# Substitutions in a minibinder against an ester cyclase

Target, an ester cyclase from Pseudomonadota: MSPNLADLYSDYIACLNAQDWENLGHFVHPDVVHNAKPLGLHGYRSMLEADYRAIPDLRFAIEFLVIDPPKLAARLAFNCTPVGEFLGLAVNGTRISFAENVFYAFEDGRIREVWSVIDKVAIEAQLRSA

Starting minibinder, 74 residues: QSFRESFVRYVKRALSIKGSGEGKIKALERLLAKVEARIETVKASGHPNAPQQLADLEEMREVILELIEEAKAQ

Here is the predicted structure of the unmutated complex.
């Protein structure tokens, strides 16, 4: 099956939520660039592994997608508990909810470039009221 | 689409490159072992979101076991 980009992306998110790093290369290009950094597949995996160390209960949830192949934008929702510092903020086990708005460019059915912004202001506001 | 449907689709896509039924069973068994190890880690964690994590992981486990049985029947 040559699925549409929405199905491919949903499968990628399932791969992340399974923490199935051995199969990440089915979805992520070897030369992937993330926020202007040429991480490559190994760097991309290392970033995700570090995210799960910082946030052991991390779960990626798709709120909605906007698709214009080979581009896709996702709004991702998170409800999780960073164990220490996250984005320079002393979260220290406080349960937080936040969004990530992220654009992707795909090449040969794999993520080639990523532009991501996390709503850090929303996290800051929650930490002040905790 | 439900979490189960997305996970089934993901696993089948990941298996499509294995070539043989025996190779698919081995890949599924490796994934199963990882999921089971994570279940034990989450049970011990005490994290506030552990119940949801466990529900997701148990569903992954069920799917993998079903897919193993399917692969064996072929």
């Amino acid at each position: 099956m040559s699925p549409n980009l929405a199905d491919l992306y949903s499968d990628y998110i399932a791969c992340l939520n399974a923490q199935d790093w051995e199969n990440l290369g089915h979805f992520v290009h070897p030369d992937v660039v993330h926020n202007a950094k040429p991480l490559g597949l190994h760097g991309y995996r290392s970033m995700l592994e570090a995210d799960y160390r910082a946030i052991p209960d991390l779960r990626f949830a798709i709120e909605f997608l906007v698709i214009d192949p080979p581009k896709l934008a996702a709004r991702l929702a998170f409800n999780c508990t960073p164990v220490g510092e996250f984005l320079g903020l002393a979260v220290n086990g406080t349960r937080i909810s936040f969004a990530e708005n992220v654009f992707y460019a795909f090449e040969d059915g794999r993520i080639r470039e990523v532009w991501s912004v996390i709503d850090k202001v929303a996290i800051e506001a929650q930490l002040r009221s905790a | 689409q439900s979490f189960r449907e997305s996970f089934v689709r993901y696993v089948k896509r990941a298996l499509s490159i294995k070539g043989s039924g025996e190779g698919k069973i081995k890949a599924l068994e490796r994934l199963l072992a990882k999921v089971e190890a994570r279940i034990e880690t989450v049970k011990a964690s005490g994290h506030p979101n552990a119940p949801q994590q466990l529900a997701d992981l148990e569903e992954m486990r069920e799917v993998i076991l079903e897919l193993i049985e399917e692969a064996k029947a072929q």

The site has a helical part and a loop part. In the helical part, the small side chains of target A14, C15 and A18 form a nonpolar patch with F27, bordered by the acidic D11, D20 and E22. Binder helices 1 and 2 meet this surface. Binder helix 3 and the loop before it meet target loop residues P56, D57 and R59, and helix 3 also reaches target A18.

All structures and effects on binding described here come from computation, not experiment. Each variant is compared with the parent sequence, meaning the best design up to that point.

## 1. R13P

Binder R13, in helix 1, rests against target D11. With proline here, predicted binding is greatly reduced, and the binder cannot be placed reliably on the target. Proline lacks the backbone NH that a helix needs for hydrogen bonding, so it probably distorts helix 1, besides removing a positive charge near an acidic residue.

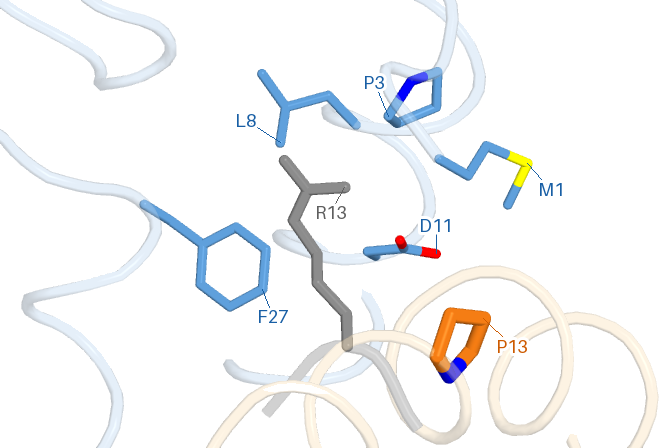
R13P laid onto the parent's pose near target L8, D11 and F27, with the old side chain in gray, the new one in orange and target residues in blue. Dashes in these pictures mark polar contacts in a single prediction; a bond that most other predictions lack is treated as absent in the text.

## 2. R38L

From helix 2, binder R38 hydrogen bonds to the backbone of target A18 and lies against target Q19. The leucine variant is expected to be a much weaker binder. No dependable arrangement of the complex emerges, plausibly because leucine has neither the reach nor the hydrogen bond donors to engage that backbone.

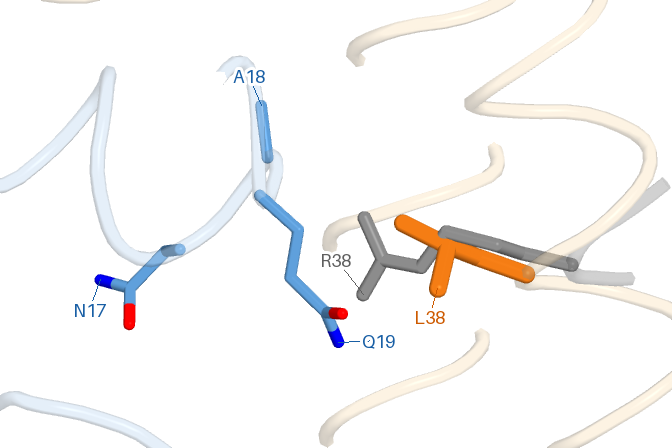
R38L beside target N17, A18 and Q19.

## 3. Q52M

Binder Q52, in helix 3, only grazes target R59. Changing it to methionine reduces predicted binding. The new side chain brushes target R95 instead. A polar amide may suit these arginine surroundings better, but such faint contacts do not really explain the loss.

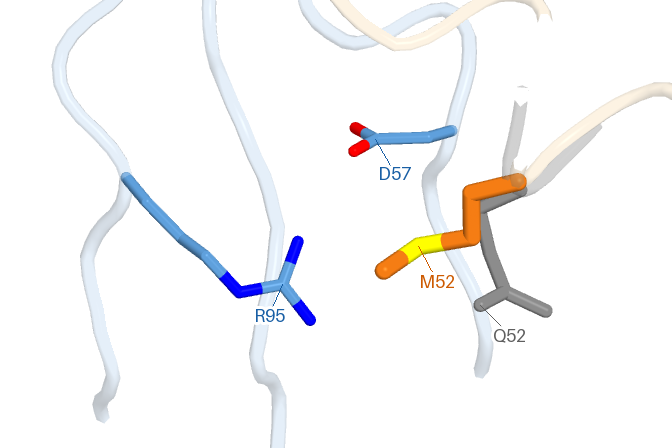
Q52M with target D57 and R95, the parent binder laid onto the variant's pose.

## 4. M60V

Binder M60, also in helix 3, makes a nonpolar contact with target A18. Predicted binding is sharply reduced with valine, and the binder's position becomes uncertain. Valine is shorter and branches at its beta carbon, so it may fail to reach the alanine and sit less comfortably in the helix.

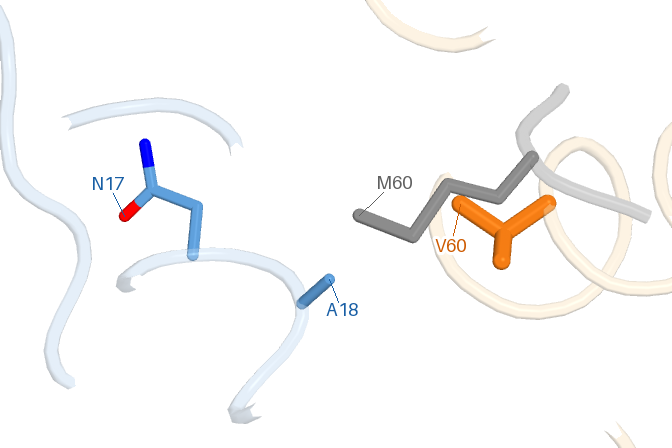
M60V near target N17 and A18.

## 5. H47N

Binder H47 lies in the loop before helix 3 and touches target P56. Asparagine leaves predicted binding essentially unchanged. It contacts target D57 instead, while binder A14 gains a contact with target N23. The imidazole ring appears dispensable, but the substitution offers no clear gain and is not kept.

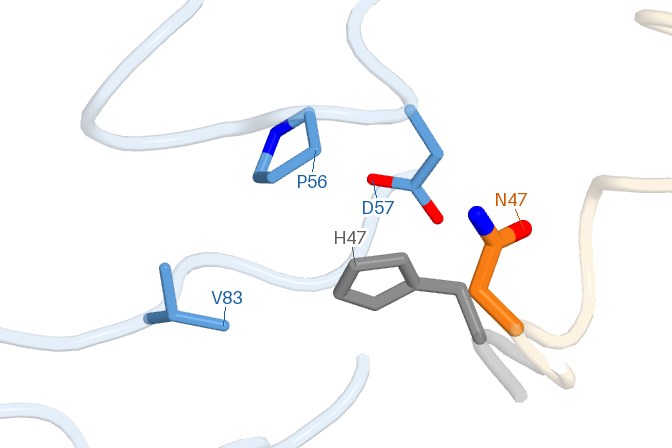
H47N with target P56, D57 and V83.

## 6. R38K

Lysine replaces binder R38, preserving the charge of the residue that bonds to the target A18 backbone and touches target Q19. This variant is expected to be a weaker binder, and its contacts cannot be assigned with confidence. Taken with R38L, it suggests that positive charge helps but does not replace the length and hydrogen bonding geometry of arginine.

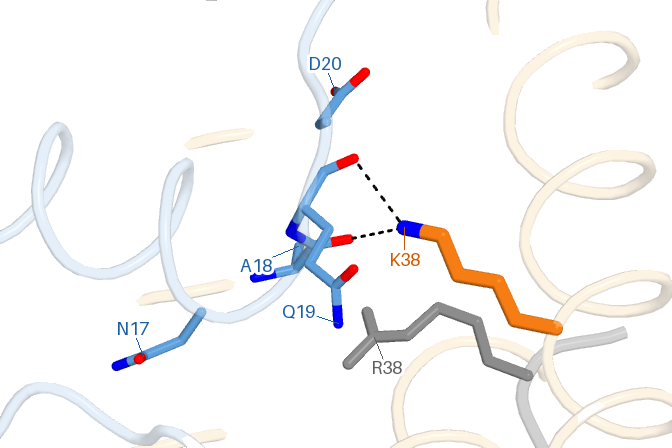
R38K beside target N17, A18, Q19 and D20.

## 7. S6F

Binder S6, in helix 1, makes only glancing contact with target A14. Phenylalanine greatly reduces predicted binding and leaves no well-defined complex. The likely difficulty is bulk: a small residue with little contact may still occupy a space too tight for an aromatic ring.

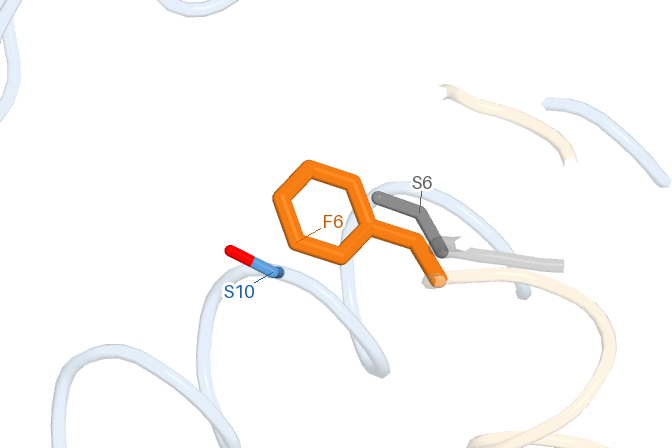
S6F next to target S10.

## 8. D56Y

Binder D56, in helix 3, forms a salt bridge with target R59. With tyrosine in its place, predicted binding is reduced. The modelled placement is too uncertain to give new contacts, but a neutral side chain cannot keep the charge pair, which probably accounts for the decline.

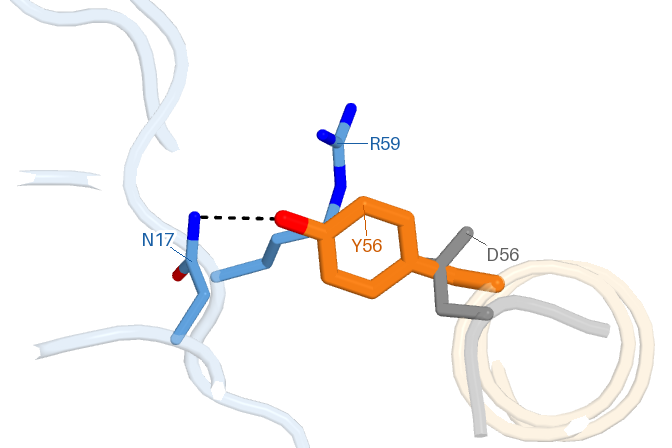
D56Y with target N17 and R59.

## 9. Y10I

Binder Y10 extends from helix 1 across target D11, A14, C15, D20 and F27, and hydrogen bonds to D20. The isoleucine variant is expected to be a stronger binder, and it becomes the parent sequence.

I10 keeps the contacts with target A14, C15 and F27, adds N23, and gives up D11 and D20. Elsewhere, binder Q1 now touches target D7 and S10 and hydrogen bonds to the D7 backbone. A compact aliphatic group seems to fit the nonpolar patch well enough to outweigh the loss of tyrosine's hydrogen bond.

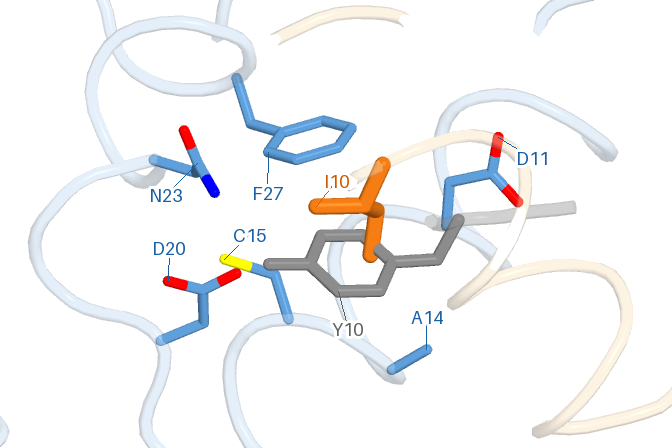
Y10I among target D11, A14, C15, D20, N23 and F27.

## 10. R9N

In the parent sequence, which now carries Y10I, binder R9 in helix 1 forms a salt bridge with target D11. Asparagine here is expected to give a far weaker binder, with no trustworthy placement on the target. Being short and neutral, it presumably cannot replace the ionic link that helps hold helix 1.

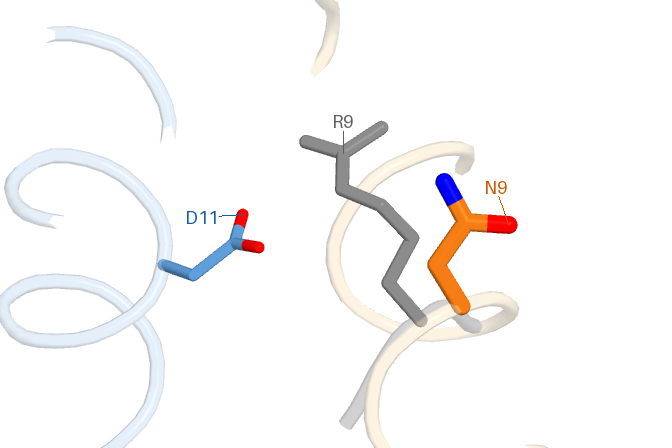
R9N laid onto the parent's pose, with target D11.

## 11. Q1T

At the binder's N-terminus, Q1 touches target D7 and S10 and hydrogen bonds to the D7 backbone. Predicted binding is about the same with threonine. T1 hydrogen bonds to target D7 and still meets S10, so one polar residue appears to stand in for the other. The parent sequence keeps Q1.

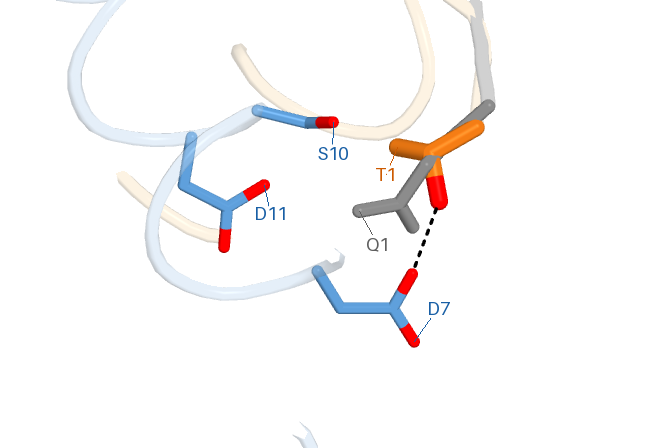
Q1T near target D7, S10 and D11.

## 12. M60I

Isoleucine replaces binder M60, the helix 3 contact with target A18. Predicted binding is greatly reduced, and the binding geometry is unresolved. Isoleucine is hydrophobic and close to methionine in size, but beta-branched like valine. Both results suggest that this position depends on a long, flexible, unbranched side chain.

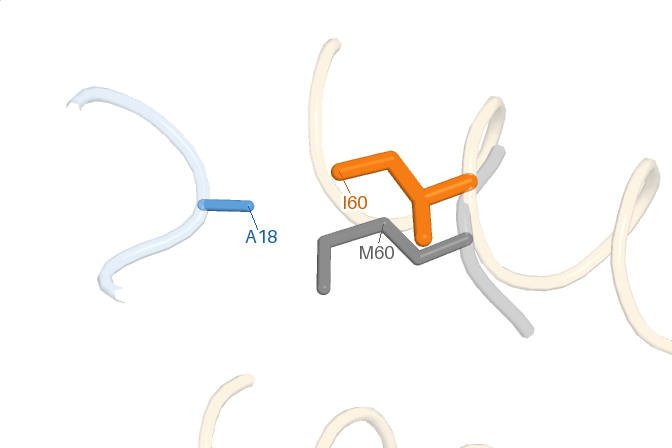
M60I with target A18.

## 13. P48R

Binder P48, in the loop before helix 3, sits against target R95. The arginine variant is expected to be a much weaker binder.

R48 finds no consistent partner, and its neighbours lose contacts too: binder H47 leaves target D57, and binder N49 loses its hydrogen bonds to the backbones of target D57 and N79. Proline's rigidity probably holds the loop in shape for these interactions. Repulsion from target R95 may add to the cost.

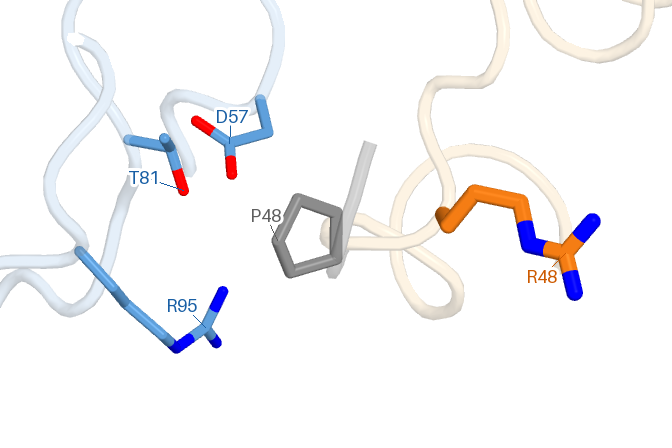
P48R with target D57, T81 and R95.

## 14. Q52S

In the current parent sequence, binder Q52 lies against target R59. Shortening it to serine strongly reduces predicted binding, and no reliable docking is found. Serine probably cannot reach the arginine. Since methionine is also unfavorable in the starting design, both the length and the amide of glutamine may matter.

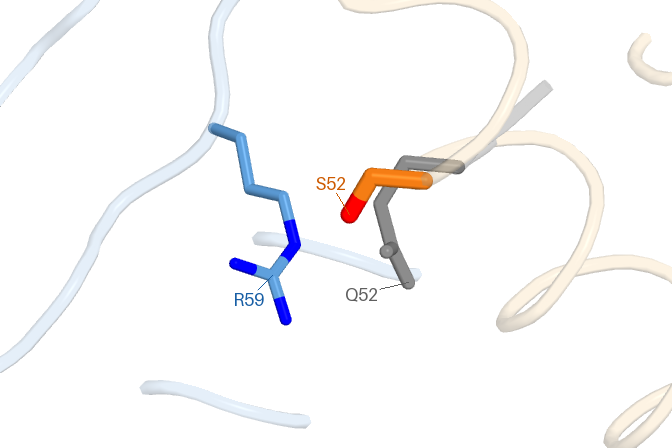
Q52S beside target R59.

## 15. I10Q

Binder I10 contacts target A14, C15, N23 and F27. With glutamine, predicted binding is greatly reduced and the interface can no longer be modelled with confidence. An amide is likely costly to bury against this mostly nonpolar patch, whereas isoleucine and the original tyrosine both offer it a hydrophobic surface.

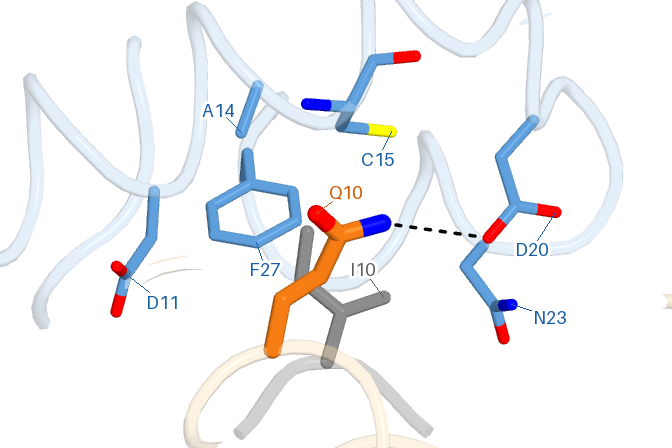
I10Q among target D11, A14, C15, D20, N23 and F27.

## 16. S6K

Binder S6 now touches target D11 and hydrogen bonds to it. Lysine is expected to make the design a far weaker binder, and its position on the target is unclear. Although lysine could in principle pair with the aspartate, this result and S6F both point to a lack of room for a large side chain.

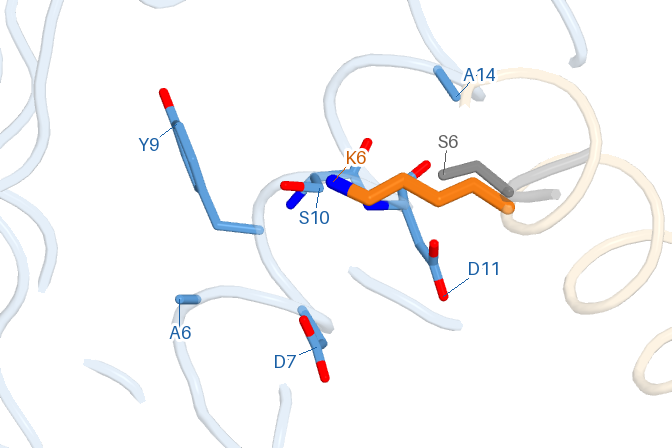
S6K laid onto the parent's pose, near target D7, S10, D11 and A14.

## 17. L31K

Binder L31, in helix 2, has no persistent contact with the target. With lysine, predicted binding is greatly improved, and the substitution is carried forward.

K31 forms salt bridges with target D20 and E22. Its long, positive side chain probably helps by reaching an acidic edge that leucine cannot use. Binder Q1 meanwhile loses its hydrogen bond to the target D7 backbone and its contact with target S10, which suggests that these are not essential.

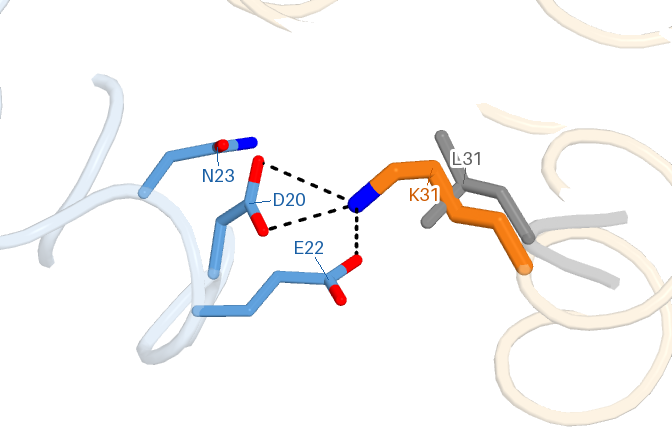
L31K with target D20, E22 and N23.

## The resulting design

The best design overall is Y10I/L31K: QSFRESFVRIVKRALSIKGSGEGKIKALERKLAKVEARIETVKASGHPNAPQQLADLEEMREVILELIEEAKAQ

It is expected to be a much stronger binder than the starting design, and its interface is predicted with confidence.

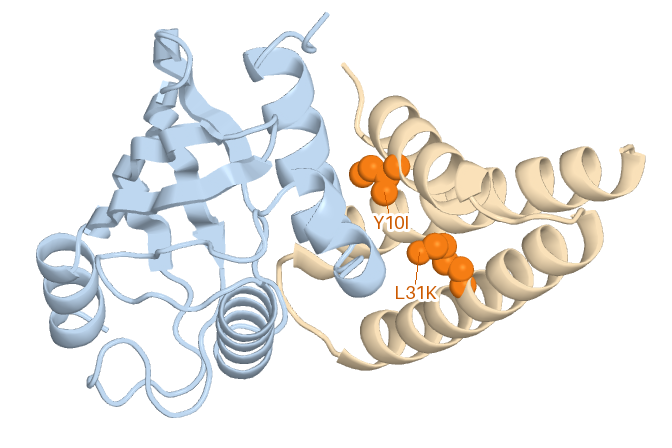
The whole final complex, with the target in pale blue, the binder in pale orange and the Y10I/L31K side chains as orange spheres.

## What this target wants from a binder

The predictions favor a compact hydrophobic center surrounded by matched charges. At binder position 10, isoleucine does better against target A14, C15 and F27 than tyrosine or glutamine. Binder F3, F7 and M60 cover target A18. The phenylalanines are untested, but position 60 favors methionine over beta-branched residues.

Around this center, the predictions favor long, basic binder side chains: R9 for target D11, K31 for target D20 and E22, and R38 for the target A18 backbone, where lysine falls short. On the loop side, they favor an acidic D56 and a long, polar Q52 facing target R59, along with binder P48, which appears to position binder N49 for hydrogen bonds to the target backbone.

Binder positions 1 and 47 each tolerate the polar replacement tried. The changes to avoid, according to the predictions, are a large residue at position 6, proline at position 13 in helix 1, arginine in place of the loop proline, and neutral replacements for the charged residues at positions 9, 38 and 56.